The target was a bacterial DUF5615 domain-containing protein.

Target sequence: MKVLLDECVPRKFAALLPGHSVTTVVQAGWKGIANGELLKTASENFDVFISVDRNISFQLNVYAVPVAIIVIHSLSTRLKDIQKFAPAVLKILEQPLTKNFYHVGD

Starting antibody Fv (numbered sequentially along each chain, with H: for heavy, L: for light and no prefix for the target): VH: EVQLVESGGGLVQPGGSLRLSCAASGFTFSKYDMHWVRQAPGKGLEWVSAINADGDPTYYADSVKGRFTISRDNSKNTLYLQMNSLRAEDTAVYYCARLISISNGIITYDAVWGQGTLVTVSS VL: DIQMTQSPSSLSASVGDRVTITCQASQDIDEDVNWYQQKPGKAPKLLIYDSTKLQTGVPSRFSGSGSGTDFTFTISSLQPEDIATYYCQQDHDEKFTFGQGTKVEIK

This is the structural model for those sequences.
Amino acid sequence: MKVLLDECVPRKFAALLPGHSVTTVVQAGWKGIANGELLKTASENFDVFISVDRNISFQLNVYAVPVAIIVIHSLSTRLKDIQKFAPAVLKILEQPLTKNFYHVGD
Amino acid sequence: EVQLVESGGGLVQPGGSLRLSCAASGFTFSKYDMHWVRQAPGKGLEWVSAINADGDPTYYADSVKGRFTISRDNSKNTLYLQMNSLRAEDTAVYYCARLISISNGIITYDAVWGQGTLVTVSS
Amino acid sequence: DIQMTQSPSSLSASVGDRVTITCQASQDIDEDVNWYQQKPGKAPKLLIYDSTKLQTGVPSRFSGSGSGTDFTFTISSLQPEDIATYYCQQDHDEKFTFGQGTKVEIK
């Protein structure tokens, strides 16, 4: 799948997703863009957006999610603290996705 | 063999301009982000600029922002640094470097540096 | 921007001594620090990546530790060929900033 990592996801998390084309928001040139605009732009070229922003579902209109979104729930967003969720993220990525939220973590 | 070869250094007056080139060989240049790192005589390493594999985005140290422009030509396997409004404090050896790159979920820590090219800014 | 504050700026030690160099990041950078060795007139050489991982072909007397903001580089038994300047460098963001360097000399 074509995966976009949100700005706050450690960029090296991409190394934990073998078999997928992973791009960060910064690599795409979209640093600092608000979530709504970001997701609309991302939906044109990406299959899934991965975020650590637990508030993203409250920030978006629930009937207009433009792309599949995986939210990693963790008290810390450090790579060493979220890397344990990579197997669960990979499992989600190995199935057909709908334009909805998918939740991983604590 | 992976190689990076810098050229274009020399003596220039303050306020002048120079364009540095870096010829890359032995690897797929278009897959990797590229960096310029400089070292003033007797001083430490200073990161200067980076450019994404696609040529965009670009990033600059505050000390050079607005005066230096990094660019690349992936068809010629060449990295460039256009240096304008040069100052005495820009005097340094300039290194072309391939540092950390993330591609398809793999991080490469194969650090490759050129030999450096000396830029001297003096009246 | 992420600043890397390295100390000491220089040190002098005897062959066989344990040498310790520290680096402090201006923000939490996970374990995203690399350590380089630079000998006079040469380009830098990568020794340690991701704070603790030894690059292929690098002697085991070199080691690194730390996470978050505080990082340490250690030479367990200083050898004559280890005379060099050592740099920490972060790769947490897109601006790969370096520490100021530590010049290591033999007494």

All structures and outcomes here are model predictions, not experimental measurements.

## Step 1: H:Asn52 and H:Gly105

H:asparagine 52 went to isoleucine and H:glycine 105 to glutamate. The asparagine, in CDR-H2, had grazed Gln27; the glycine, in CDR-H3, had brushed Ala14 through Leu17 and His20.

The predicted change in binding was a decrease, so both were dropped. H:Ile52 packed against Gln27, but H:Glu105 only skimmed Ser21, and H:Ile107 left Lys12. The glutamate may have shifted the loop without finding a charged partner.

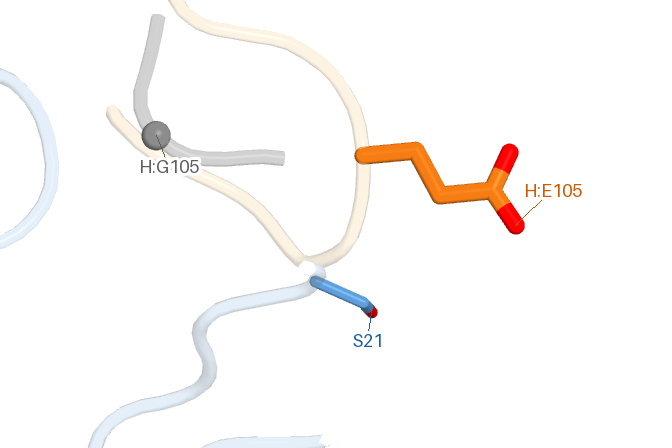
H:glycine 105 to glutamate near Ser21, with the old residue gray, the new one orange and the target blue. Each close-up shows one of several predicted models, with close polar atoms joined by dashes; the text goes by what most predictions agree on, which may be fewer bonds.

## Step 2: H:Asn104 and L:Asp32

H:asparagine 104, lightly touching His20 and Ser21, became aspartate. L:aspartate 32, a CDR-L1 residue packed against Lys12 and salt-bridged to it, became tyrosine.

The short version: much worse predicted binding. No reliable pose emerged, leaving no contacts to interpret, though removing a negative charge beside Lys12 was a plausible cause.

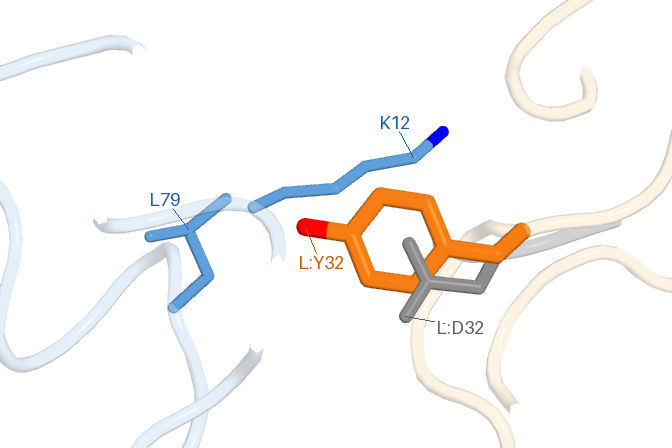
L:aspartate 32 to tyrosine, with Lys12 and Leu79.

## Step 3: H:Pro57 and H:Gly105

H:proline 57, resting on Gln27, changed to threonine, and the loosely contacting H:glycine 105 to valine.

With these substitutions, binding was expected to be about the same, so the starting sequence remained the working design. Threonine still packed on Gln27, while valine made no lasting contact. H:Asn104 gained contacts with His20 and Val22, and L:Glu94 with Arg11, perhaps offsetting packing lost by H:Tyr59 and H:Ile107.

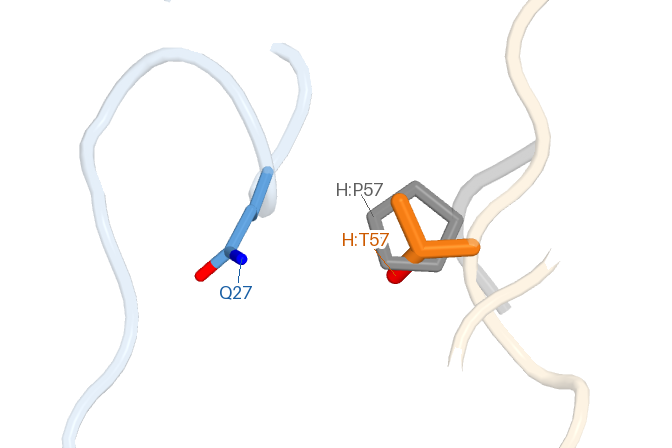
H:proline 57 to threonine beside Gln27.

## Step 4: H:Ile106 and L:Asp30

H:isoleucine 106, which grazed Ala15, became arginine. L:aspartate 30, which packed against Arg78 and Leu79 and hydrogen-bonded to the Leu79 backbone, became glutamate.

Predicted binding increased, and both joined the working design. Glutamate kept the Arg78 packing and the hydrogen bond, while arginine still only grazed Ala15. The gain may have been indirect, since H:Asn104 settled against His20 and Ser21 and bonded to the His20 backbone.

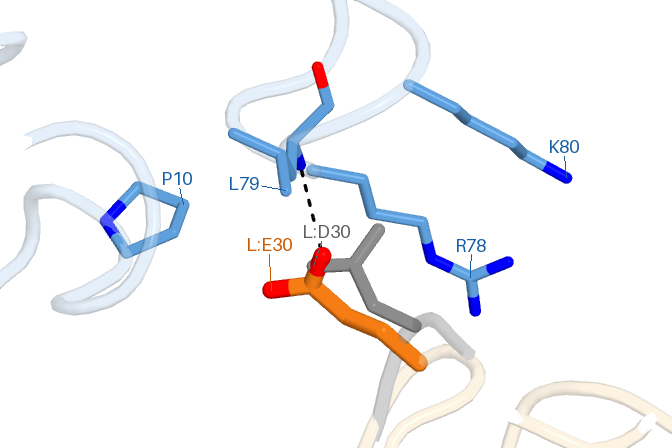
L:aspartate 30 to glutamate, with Arg78, Leu79 and Lys80.

## Step 5: H:Pro57 and H:Ile100

H:proline 57, against Gln27, went to phenylalanine. H:isoleucine 100, at the fringe of Arg11 and Lys12, went to methionine.

In short, modelled binding was better, and both were kept. Phenylalanine packed on Gln27, methionine reached Lys12, and H:Ile102 spread onto Ala14 and Ala15. Broader nonpolar packing along this helix may have outweighed the loss of H:Asn104's recent contacts.

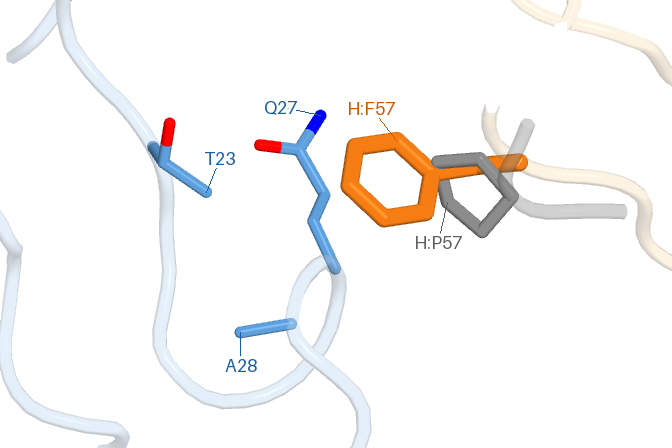
H:proline 57 to phenylalanine, with Thr23, Gln27 and Ala28.

## Step 6: H:Ile102 and L:Asp93

H:isoleucine 102, covering Arg11, Lys12, Ala14 and Ala15, became lysine. L:aspartate 93, in CDR-L3 and just touching Arg11, became leucine.

Were these made, binding would be expected to suffer badly. Leucine remained marginal, while lysine gave up the packing and put a positive charge near Arg11. Repulsion and lost packing probably outweighed a new backbone hydrogen bond between H:Arg106 and Ala15.

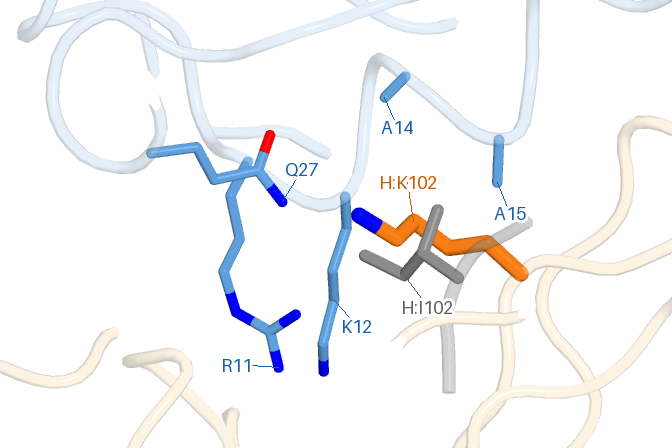
H:isoleucine 102 to lysine, with Arg11, Lys12, Ala14 and Ala15.

## Step 7: H:Gly105 and H:Ile107

H:glycine 105, skimming the surface around Ala15, changed to valine. H:isoleucine 107, packed against Lys12 and Ala15, changed to aspartate.

The computed change was a large decrease in binding. Valine packed on Leu16, but aspartate held no contact, and H:Tyr109 lost its hydrogen bond to Lys12. Since valine had been tolerated in step 3, the likelier cause was putting a charge at a nonpolar packing site.

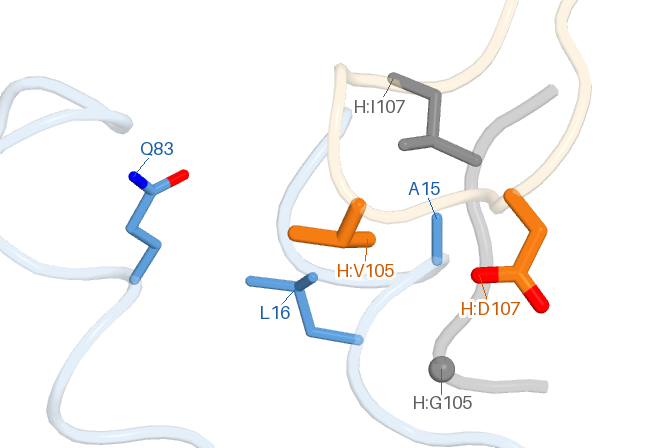
H:glycine 105 to valine and H:isoleucine 107 to aspartate, with Ala15, Leu16 and Gln83.

## Step 8: H:Asn104 and H:Gly105

H:asparagine 104 and H:glycine 105 both became leucine. The former had brushed Pro18 and Gly19, the latter Ala14, Ala15, Leu17 and Pro18.

The upshot was that binding was predicted to be far weaker. H:Leu104 skimmed Leu17 through Val22 and H:Leu105 skimmed Ala15, neither packing firmly. These contacts did not explain the drop, though two leucines may have hindered the loop's turn.

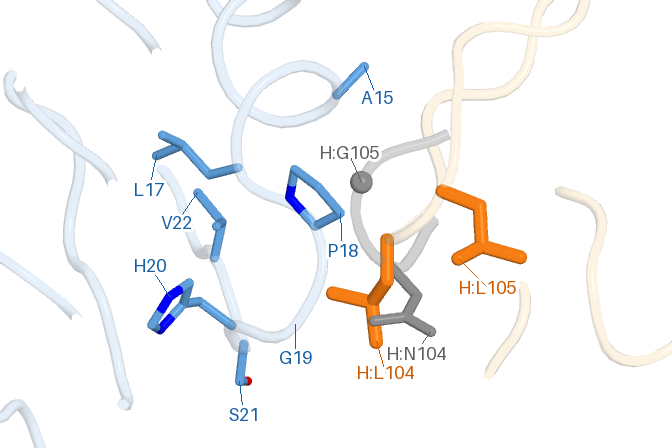
H:asparagine 104 and H:glycine 105 to leucine, with Ala15 and Leu17 through Val22.

## Step 9: H:Phe57 and H:Ile107

H:phenylalanine 57, on Gln27, went to threonine, and H:isoleucine 107, on Lys12 and Ala15, to asparagine.

With this pair, binding was expected to be severely compromised. Threonine kept its packing and added a hydrogen bond to the Gln27 backbone, but asparagine held only Ala15. H:Ile102 lost Ala14 and H:Tyr109 lost Lys12. As in step 7, a polar residue at H:107 seemed to loosen CDR-H3, though removing phenylalanine may have contributed.

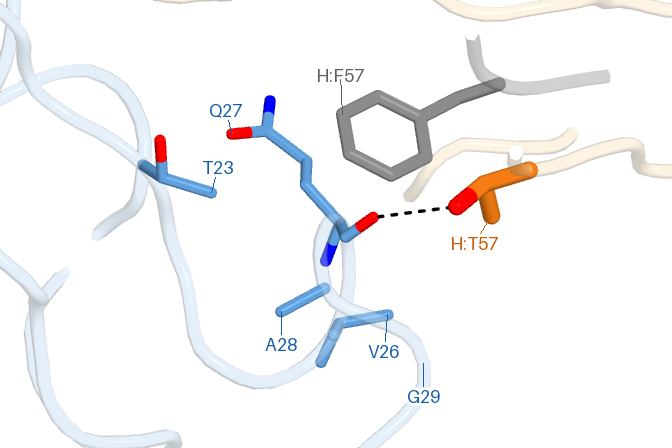
H:phenylalanine 57 to threonine, with Thr23, Val26 and Gln27.

## Step 10: H:Tyr59, L:Glu30 and L:Asp91

H:tyrosine 59, grazing Gln27, became asparagine, and L:glutamate 30, holding Arg78 and Leu79, became serine. L:aspartate 91, salt-bridged to Lys12 and hydrogen-bonded through its backbone to Arg11, became tryptophan.

Predicted binding fell sharply. Asparagine and serine made no stable contacts. Tryptophan kept the backbone bond and packed on Arg11 and Lys12, but could form no salt bridge. The H:Tyr109 bond to Lys12 and L:Glu31's salt bridge to Lys80 also vanished, suggesting that extra packing could not replace charge pairing.

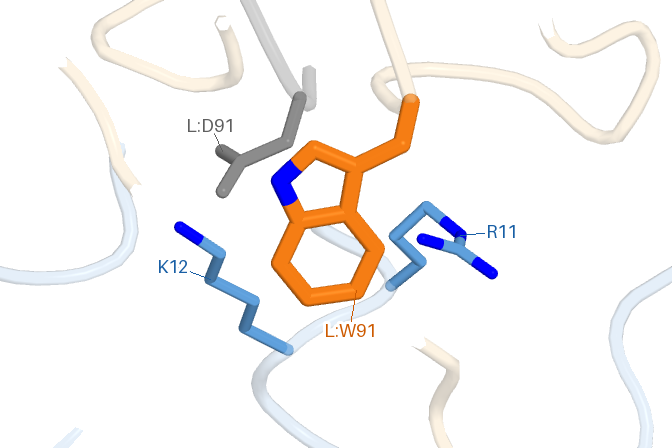
L:aspartate 91 to tryptophan, with Arg11 and Lys12.

## Step 11: H:Met100 and L:Asp50

H:methionine 100, packed on Lys12, changed to glutamine. L:aspartate 50, in CDR-L2 and salt-bridged to Lys12, changed to glutamate.

Put briefly, no real change was predicted, and neither was kept. Glutamate lost the salt bridge, while glutamine hydrogen-bonded to Arg11 and L:Glu94 to Thr24. Such gains may have balanced the losses, with L:Asp32 and L:Asp91 still pairing with Lys12.

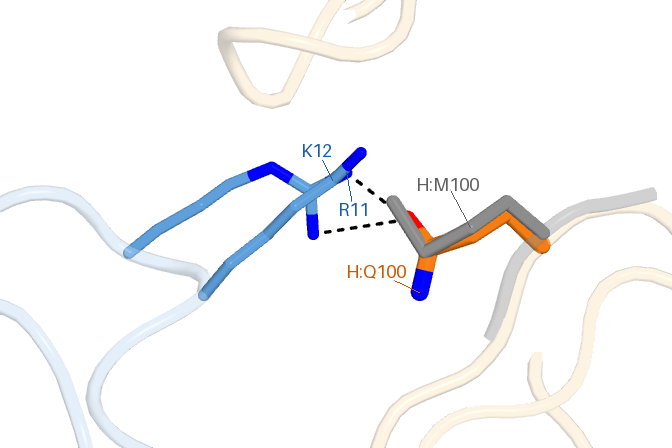
H:methionine 100 to glutamine, with Arg11 and Lys12.

## Step 12: H:Ala111, L:Asp93 and L:Glu94

H:alanine 111, with no regular target contact, became aspartate. L:aspartate 93, grazing Arg11, became serine, and L:glutamate 94, salt-bridged to Arg11, became aspartate.

With these in place, binding was expected to improve, so all three entered the working design. L:Ser93 bonded to Arg11 through its backbone, L:Asp94 added packing to the salt bridge, and H:Tyr59 hydrogen-bonded to Gln27. H:Asp111 stayed out of contact. The shorter side chains may have let CDR-L3 fit more closely around Arg11.

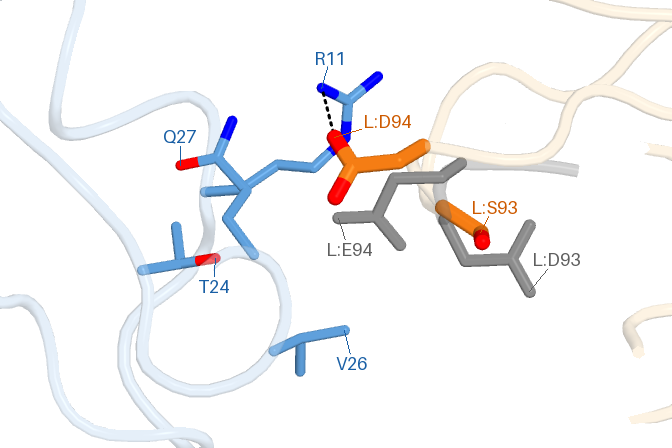
L:glutamate 94 to aspartate and L:aspartate 93 to serine, with Arg11, Thr24, Val26 and Gln27.

## Step 13: H:Phe57, H:Tyr109 and L:Asp94

H:phenylalanine 57, on Thr23 and Gln27, went to methionine. H:tyrosine 109, hydrogen-bonded to Lys12, went to arginine, and L:aspartate 94, paired with Arg11, to glycine.

The modelled change in binding was a steep decrease. Methionine kept only Gln27, arginine found no partner, and glycine barely reached Arg11. Both basic target residues lost a polar interaction, and the added positive charge probably suited neither.

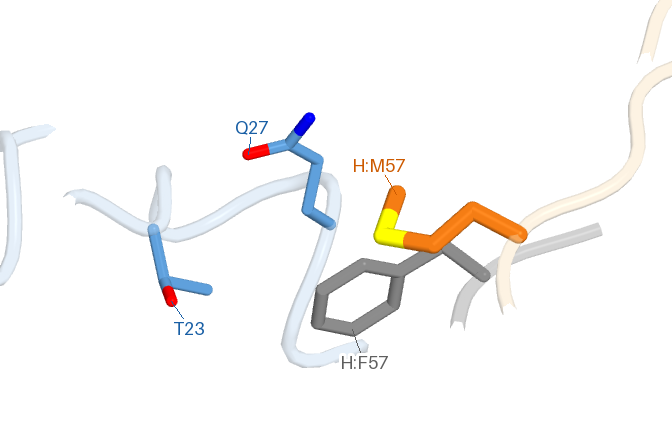
H:phenylalanine 57 to methionine, with Thr23 and Gln27.

## Step 14: H:Ile102 and L:Asp32

H:isoleucine 102, covering Lys12, Ala14 and Ala15, became proline. L:aspartate 32, salt-bridged to Lys12, became valine.

The short answer was much poorer computed binding. Proline lost contact, and valine packed on Lys12 without pairing its charge. L:His92 and L:Ser93 also lost their backbone bonds to Arg11. Despite new contacts with Leu79 and Gln27, the grip on the helix appeared to have slipped.

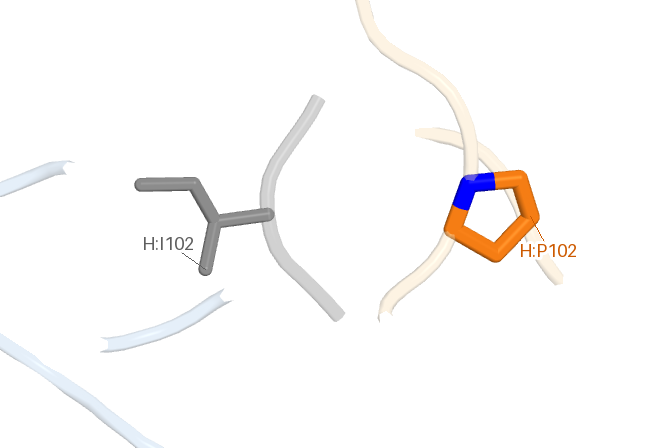
H:isoleucine 102 to proline, with no target residue close enough to draw.

## Step 15: H:Ile102 and L:Ser93

H:isoleucine 102, on that same helical patch, changed to leucine. L:serine 93, whose backbone bonded to Arg11, changed to valine.

With both in place, binding was predicted to be essentially untouched, and the working design stood. Leucine packed on Arg11, Lys12 and Ala15, and valine kept the backbone bond. Similar nonpolar bulk apparently sufficed at H:102, while the L:93 bond did not need serine's hydroxyl.

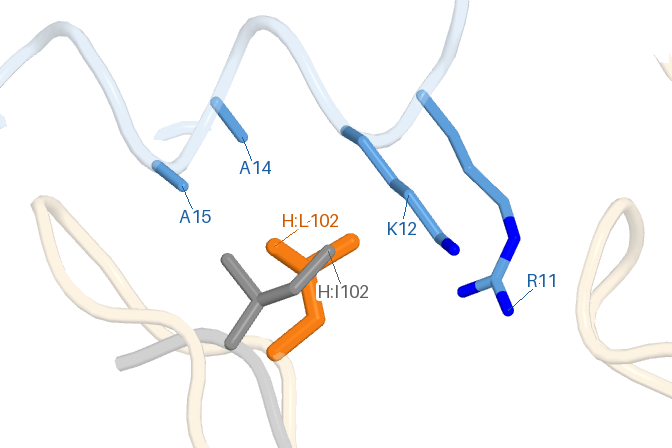
H:isoleucine 102 to leucine, with Arg11, Lys12, Ala14 and Ala15.

## Step 16: H:Arg106, L:Asp32 and L:Asp91

H:arginine 106, joined backbone to backbone with Ala15, became glutamate. L:aspartate 32 and L:aspartate 91, both salt-bridged to Lys12, also became glutamate.

Predicted binding decreased greatly. Both salt bridges survived, but H:Glu106 only grazed Ala15. The contacts did not fully explain so large a drop; longer acids may have crowded Lys12, or the charge reversal may have disturbed CDR-H3.

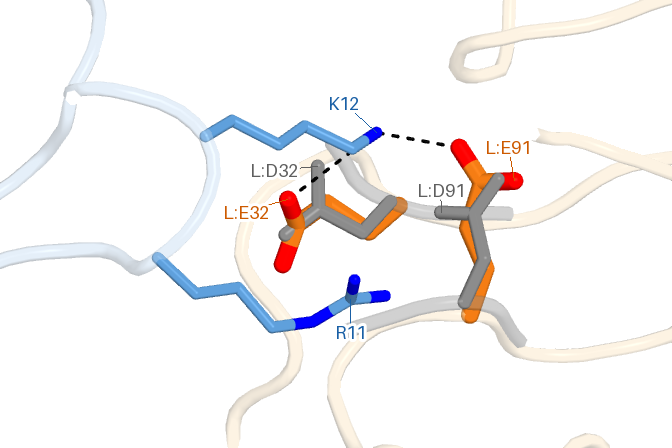
L:aspartate 91 and L:aspartate 32 to glutamate, with Arg11 and Lys12.

## What the predictions favor

The best design combined steps 4, 5 and 12, carrying H:Phe57, H:Met100, H:Arg106, H:Asp111, L:Glu30, L:Ser93 and L:Asp94. It had a confidently modelled interface and was predicted to bind far better than the start.

Final sequence: VH: EVQLVESGGGLVQPGGSLRLSCAASGFTFSKYDMHWVRQAPGKGLEWVSAINADGDFTYYADSVKGRFTISRDNSKNTLYLQMNSLRAEDTAVYYCARLMSISNGRITYDDVWGQGTLVTVSS VL: DIQMTQSPSSLSASVGDRVTITCQASQDIEEDVNWYQQKPGKAPKLLIYDSTKLQTGVPSRFSGSGSGTDFTFTISSLQPEDIATYYCQQDHSDKFTFGQGTKVEIK

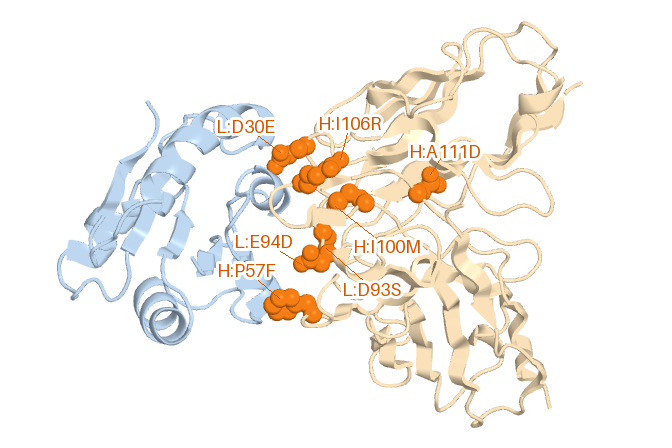
The final complex, with the target pale blue, the binder pale orange and substituted side chains as orange spheres.

Substitutions always came in groups, so individual roles remain inferences. The predictions favor surrounding Lys12 with short acids at L:32 and L:91, supported by L:Asp50 and H:Tyr109, and meeting Arg11 with L:Asp94 and the CDR-L3 backbone. They favor isoleucine or leucine at H:102 and isoleucine at H:107 against the helix around Ala15. At the edges, they favor aromatics at H:57 and H:59 near Gln27, and CDR-L1 acids facing Arg78 through Lys80.

They disfavor positive charges at H:102 or H:109, proline at H:102, polar residues at H:107, paired leucines at H:104 and H:105, and trading the acids at L:32 or L:91 for uncharged bulk.